Client: Which surface of the target does this nanobody cover?

Consultant: It covers one face of a helix, and the loop leading into it, on the bacillithiol system redox-active protein YtxJ from an Acidobacteriaceae bacterium. The structures are models, and every verdict on binding is a prediction drawn from them, not a measurement.

Client: Here is the target: MFRWGRTEAQNVPELTTVQDYEALLSRDLAIVFKHSPACVGSWLAHATVSQFLKSQPETAVYLVCVRRHRDLSRHIADHTGVQHASPQVLVFRKGQVVKTASHDQITPELLASVRESV

And the starting nanobody: QVQLQESGGGLVQAGGSLRLSCAASGGTSSIVIMAWFRQAPGKAREFAAGIVWDGDYTDYEDSVKGRFTISRDNAKNTMYLQMNSLKPEDTAVYYCAAMVYTKSSSPYDPKDYLYWGKGTQVTVSS

Folding the sequences together gives this model.
Amino acid sequence: MFRWGRTEAQNVPELTTVQDYEALLSRDLAIVFKHSPACVGSWLAHATVSQFLKSQPETAVYLVCVRRHRDLSRHIADHTGVQHASPQVLVFRKGQVVKTASHDQITPELLASVRESV
Amino acid sequence: QVQLQESGGGLVQAGGSLRLSCAASGGTSSIVIMAWFRQAPGKAREFAAGIVWDGDYTDYEDSVKGRFTISRDNAKNTMYLQMNSLKPEDTAVYYCAAMVYTKSSSPYDPKDYLYWGKGTQVTVSS
Repeated sequence: MFRWGRTEAQNVPELTTVQDYEALLSRDLAIVFKHSPACVGSWLAHATVSQFLKSQPETAVYLVCVRRHRDLSRHIADHTGVQHASPQVLVFRKGQVVKTASHDQITPELLASVRESV
Repeated sequence: QVQLQESGGGLVQAGGSLRLSCAASGGTSSIVIMAWFRQAPGKAREFAAGIVWDGDYTDYEDSVKGRFTISRDNAKNTMYLQMNSLKPEDTAVYYCAAMVYTKSSSPYDPKDYLYWGKGTQVTVSS
């Protein structure tokens, strides 16, 4: 089947398990986006992340719904030592958190900067 | 000041479709969220669908998911609601609303929306 909508991916793929989260950490660059649909700040952050993914579709970007998968959200906070927030972006390079942003700090400029070398 | 004008309401048989439009004018650069609310006779005004005005995010009330589609045309400053597979329980006055203030805001609460249209009647006959 021919996939015309692939380059217009509008949804951020979801992480649902600790195992899939841990597998993601072997990547050279990965972004985890914590999201709660019940607040305007998360809506705005999601819109920003979705636009980034459209422009950079090869980047590994995954969403965690903090309401549906609270255990995974807590695991990520415990594992990284980054205080939980929603909305929140965590940028990983080879399994290490190199950048975080929460709430209104999740900007197009911040996301564009994740492609830079160390 | 933002001004909102709905159009596209009317009478339709169950199973039918309607497309609502909401034209926004005035200080539209301040809009962060636009939404459709609906009010059935004798009921409170309820969130139906919402869209981040400058971005790729939408959300829907559960009873309309899969049947209603919210969209926008930024060049025309217009929001749309495509309503398919309409049911008699969709009968309501539909209001376009705009949010310009996001601090401590809920997208589902009508009190967090500063600007409102006059509403357009949708009537779905059985």

Numbering each chain sequentially, with no antibody scheme, what touches what?

Consultant: The binder's Ile33, Phe47, Val52, Tyr57, Asp59, Pro107 and Tyr108 surround target Trp43. CDR3 covers target Val40, and binder Asp56 forms a salt bridge with target Lys54.

Client: Does D59N hurt binding?

Consultant: No, it is predicted to help, and it becomes the baseline. In CDR2, asparagine rests against target Trp43 as aspartate does, but a neutral amide may suit that ring better than a charge. The pose also shifts, bringing binder Tyr57 and Thr58 into contact with target Gln10.

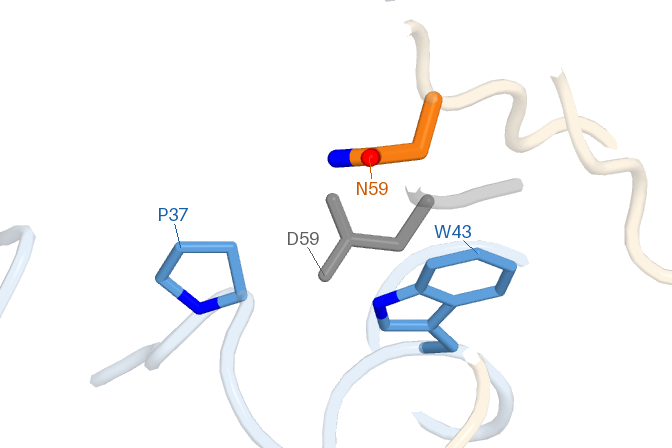
D59N beside target Pro37 and Trp43, with the old side chain gray, the new one orange and target residues blue. Each close-up shows one of several predicted models, with close polar atoms joined by dashes; the discussion ignores those that don't recur across predictions.

Client: Suppose I claim G50D+D56T binds better than the baseline. Do you agree?

Consultant: I disagree; predicted binding is far worse. In the baseline's CDR2, Gly50 grazes target Trp43, while Asp56 lies against target Ser50 with a backbone hydrogen bond. The mutant cannot be placed reliably. Crowding an acid beside the tryptophan could be responsible, but so could the threonine.

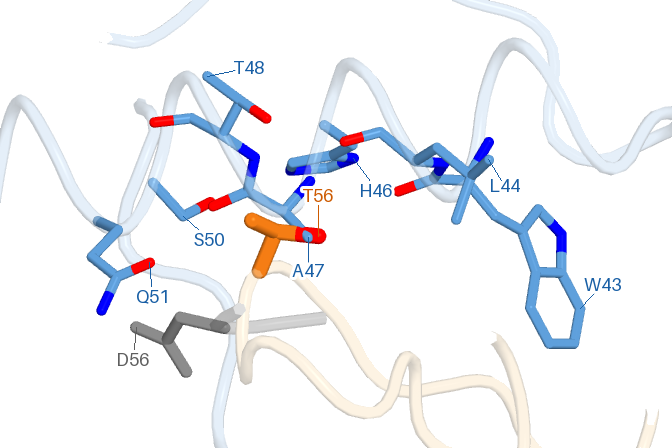
D56T laid onto the earlier design's pose, near target Ala47, Ser50 and Gln51.

Client: Rate D56T+Y57W as positive, negative or null for affinity.

Consultant: Strongly negative, by prediction. Binder Tyr57 normally nestles among target Gln10, His35, Trp43, His46 and Ala47, and no dependable pose emerges for the mutant. Tryptophan may be too bulky there, although D56T, shared with the previous mutant, is also suspect.

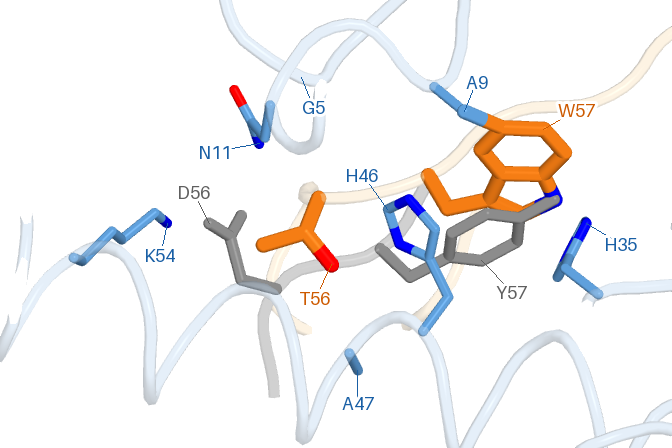
D56T+Y57W with target His35, His46, Ala47 and Lys54.

Client: Would T58I+Y108N hurt the binder's grip?

Consultant: Yes, it is expected to weaken it. Binder Thr58 hydrogen-bonds with target Glu8 and Gln10, whereas isoleucine only brushes target Ala9. In CDR3, Tyr108 bonds to the backbone of target Pro37 and covers Pro37, Ala38 and Trp43, while the shorter asparagine hardly reaches that patch. Either loss could matter.

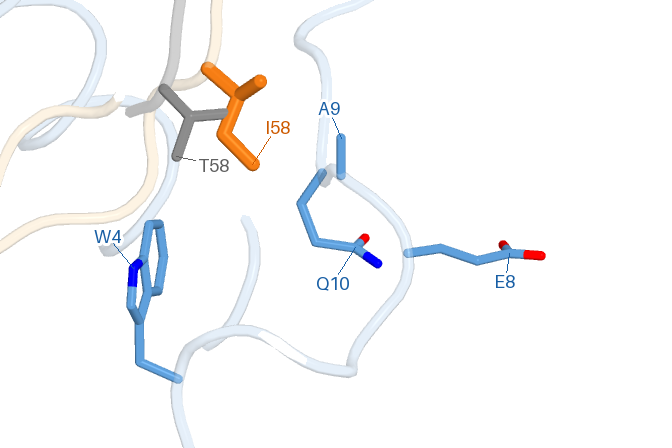
T58I near target Glu8, Ala9 and Gln10.

Client: How should Y57H+T58R rank against the baseline?

Consultant: Below it in predicted binding. This replaces both the binder's well-surrounded Tyr57 and its hydrogen-bonding neighbor Thr58. The mutant's placement is too uncertain to say what histidine or arginine does instead.

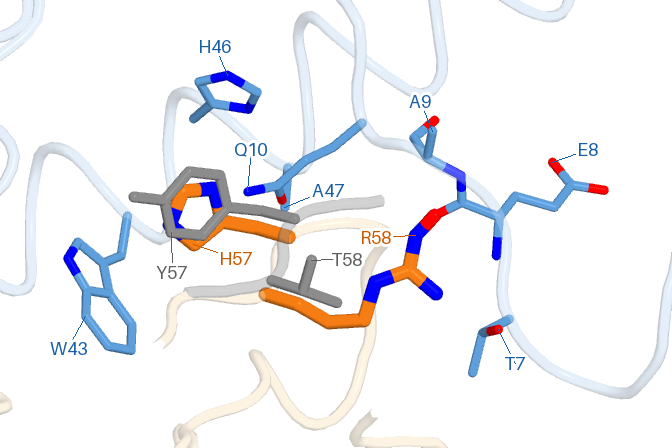
Y57H+T58R with target Glu8, Gln10, Trp43 and His46.

Client: Does V32R+M99N hurt binding?

Consultant: No, modeled binding improves, and both substitutions join D59N in the baseline. In CDR1, Val32 scarcely reaches target Leu44, while the longer arginine lies against it. In CDR3, Asn99 gives up methionine's contact with target Val40, but the pose shifts: binder Val100 meets that valine, and binder Lys103 pairs backbone to backbone with target Val40 and Gly41. That rearrangement may explain the gain, though neither substitution can take sole credit.

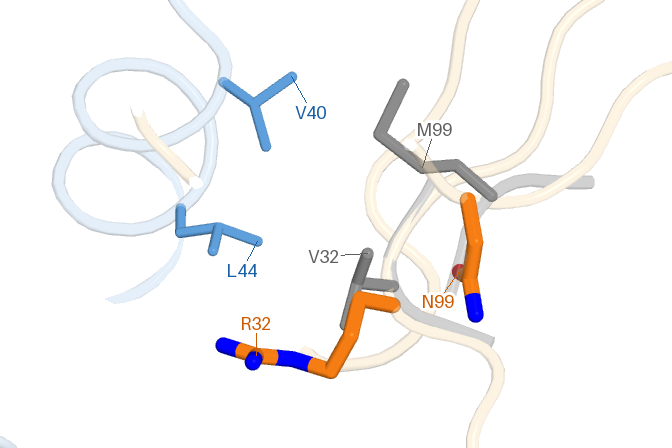
V32R+M99N with target Val40 and Leu44.

Client: Agree or disagree: D54W+S105Y is a better binder than this baseline.

Consultant: Disagree; it is predicted to bind worse. Binder Asp54 skims target Ala47, and tryptophan finds no lasting contact. Binder Tyr105 merely keeps serine's backbone bond to target Val40. Meanwhile, binder Val100 and Lys103 lose their hold on that valine, so the added bulk may unsettle CDR3.

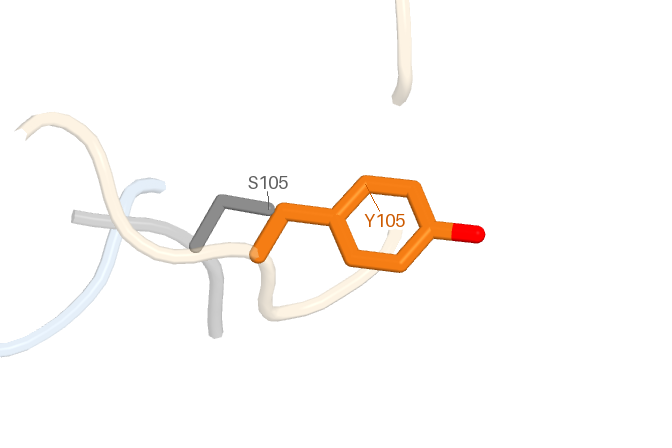
S105Y, with no target residue close enough to draw.

Client: Is Y57M+S106L positive, negative or null for affinity?

Consultant: Negative, by a large computed margin. Binder Tyr57 sits against target Trp43, His46 and Ala47, and binder Ser106 just reaches target Ala38. The mutant has no trustworthy pose. Flexible methionine may be a poor stand-in for a flat ring, but leucine's share is unknown.

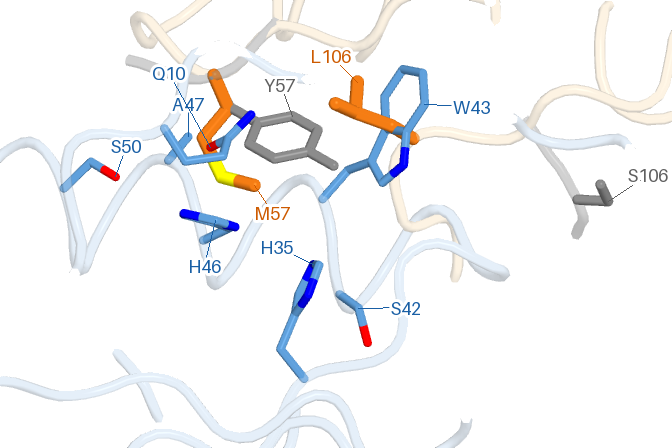
Y57M+S106L laid onto the earlier design's pose, near target Trp43, His46 and Ala47.

Client: Would G55I+K103D loosen the grip on the target?

Consultant: Yes, the prediction is weaker binding. In CDR2, Ile55 turns glycine's glancing contacts with target Ala47 and Gln51 into packing, but neighboring Asp56 loses target Ser50. Binder Asp103 keeps lysine's backbone bonds yet no longer leans on target Leu44. It also puts an acid near target Asp104, which may repel it.

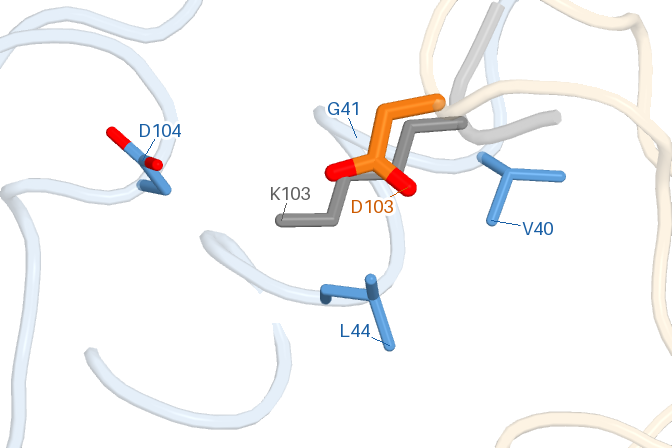
K103D with target Val40, Gly41, Leu44 and Asp104.

Client: Where does N59D+Y108R rank against the baseline?

Consultant: Below it, as modeled. Binder position 59 still touches target Trp43 but reverts to the less favored aspartate. Binder Arg108 makes no stable contact, forfeiting tyrosine's hydrogen bond to target Pro37 and its packing against Pro37, Ala38 and Trp43. Both changes plausibly cost something.

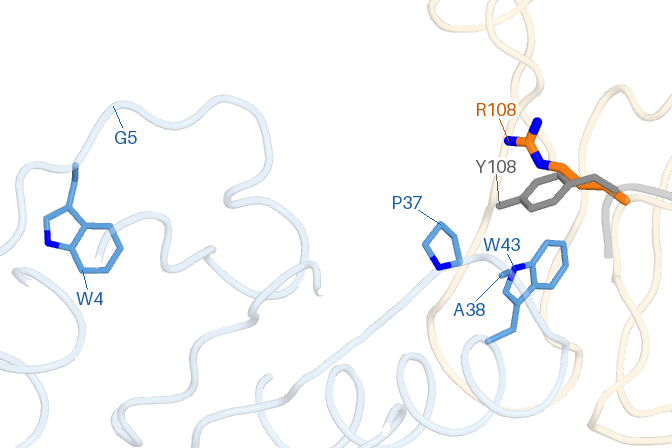
Y108R near target Pro37, Ala38 and Trp43.

Client: Does V100I+P107I hurt binding?

Consultant: Yes, predicted binding falls sharply. Binder Ile100 loses valine's contact with target Val40. Binder Ile107 keeps proline's contacts with target Val40 and Trp43 and adds a backbone bond to Ala38, but leaves Cys39. The pose shifts, and binder Lys103 loses both backbone bonds. Proline's rigid ring may hold CDR3 in shape, though this pair does not isolate it.

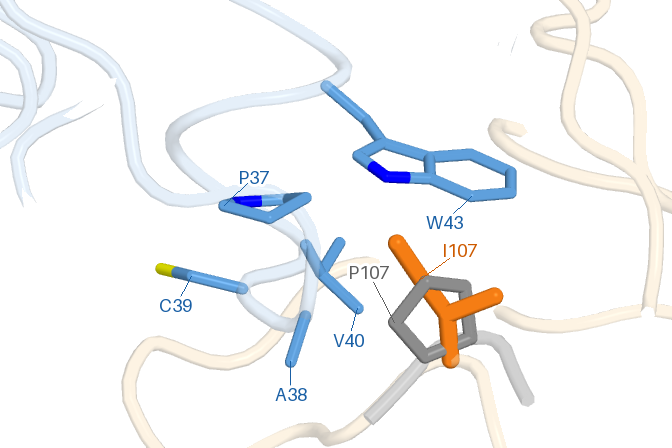
P107I with target Ala38, Cys39, Val40 and Trp43.

Client: Suppose I claim D56P+D112N binds better than the baseline. Do you agree?

Consultant: I agree; it is predicted to bind better, and both substitutions enter the baseline. Binder Asp56 has polar links to target Asn11, Ser50 and Lys54. Proline trades them for packing along the target helix at Ala47, Ser50 and Gln51, and binder Ile33 regains target Trp43. Proline may fit snugly while stiffening CDR2. Position 112 in CDR3 has no persistent contact either way, though removing its charge could contribute.

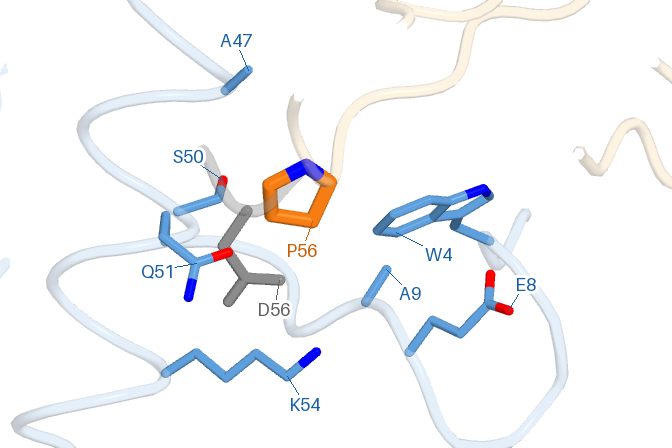
D56P with target Ala47, Ser50, Gln51 and Lys54.

Client: How do you rate P56R+N59A for affinity: positive, negative or null?

Consultant: Negative is the prediction. Binder Arg56 keeps target Ser50 and Gln51 but loses proline's contact with Ala47 and lies against target Lys54, where like charges probably repel. Binder Ala59 still touches target Trp43, with less side chain to offer than asparagine.

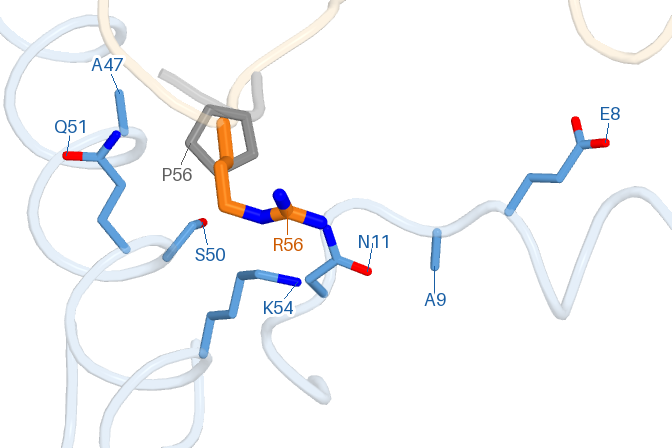
P56R with target Ala47, Ser50, Gln51 and Lys54.

Client: Would I51H+P56V hurt the binder's grip?

Consultant: Yes, the modeled grip weakens. Binder position 51 only grazes target Trp43 with either residue. Binder Val56 retains target Ser50 but drops Ala47 and Gln51, suggesting that proline offers a shape that another small nonpolar residue does not reproduce.

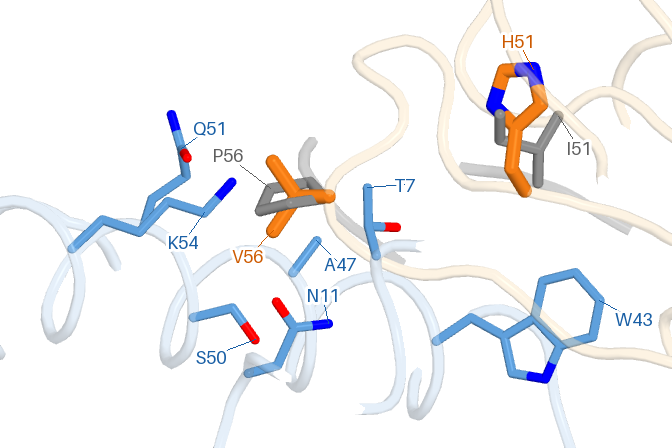
I51H+P56V with target Trp43, Ala47, Ser50 and Gln51.

Client: How should I33V+G55R rank against the baseline?

Consultant: Below it in computed binding. In CDR1, Ile33 spans target Val40 and Trp43, while the shorter valine reaches only Trp43. Binder Arg55 presses on target Ala47, which glycine only skims, and hydrogen-bonds to target Thr48. However, binder Arg32 loses target Leu44 and binder Pro56 loses target Ala47, and the losses seem to outweigh the gains.

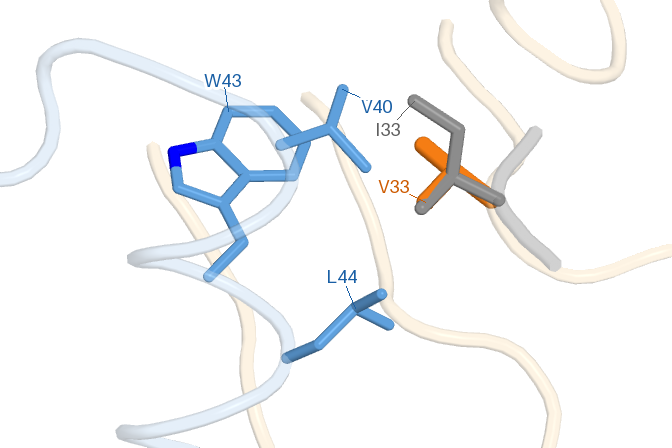
I33V with target Val40, Trp43 and Leu44.

Client: Does Y57G hurt binding?

Consultant: Yes, it is predicted to. Glycine keeps none of tyrosine's packing against target Trp43, His46 and Ala47, and binder Val52 also leaves target Leu44. As a lone substitution, it gives the clearest evidence that this tyrosine matters, probably because its ring fills the space beside the helix.

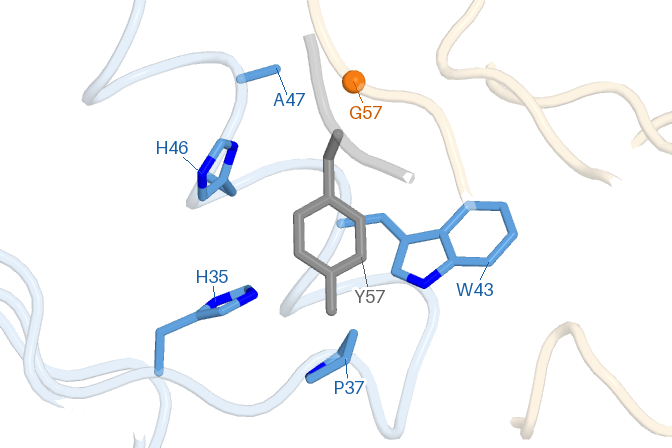
Y57G with target His35, Trp43, His46 and Ala47.

Client: Which design comes out best overall?

Consultant: The one carrying V32R+D56P+D59N+M99N+D112N. Its predicted binding is far better than the starting nanobody's, with moderate confidence in the modeled interface.

Its sequence is: QVQLQESGGGLVQAGGSLRLSCAASGGTSSIRIMAWFRQAPGKAREFAAGIVWDGPYTNYEDSVKGRFTISRDNAKNTMYLQMNSLKPEDTAVYYCAANVYTKSSSPYDPKNYLYWGKGTQVTVSS

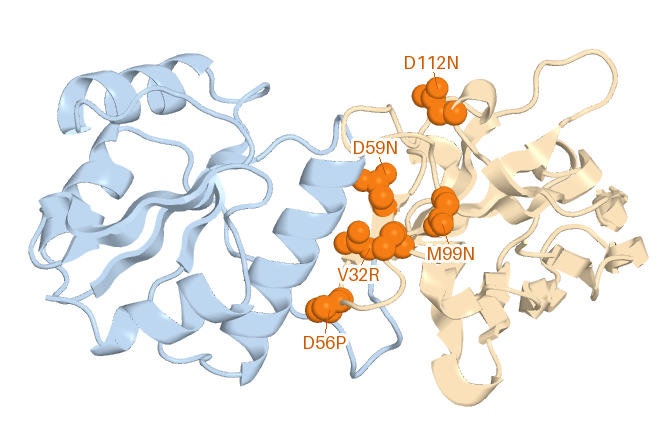
The whole final complex, with the target pale blue, the binder pale orange and side chains that differ from the start as orange spheres.

Client: So what does this target want from a binder?

Consultant: The predictions favor a mostly nonpolar, uncharged collar around target Trp43, built from binder Ile33, Phe47, Val52, Tyr57, Asn59, Pro107 and Tyr108. Keep both tyrosines, 57 against the helix and 108 hydrogen-bonded to the backbone of target Pro37. They also favor a compact proline at binder position 56, long side chains at 32 and 103 that reach target Leu44, and a CDR3 in which Val100 covers target Val40 while the backbones of Lys103 and Ser105 bond to it.

They lean against charge at binder positions 59 and 108, an acid at 50 or 103, a positive charge beside target Lys54, and extra bulk at binder positions 54, 55 and 105. Most of those warnings come from paired substitutions, so treat each as provisional, and judge any new contact by what it displaces.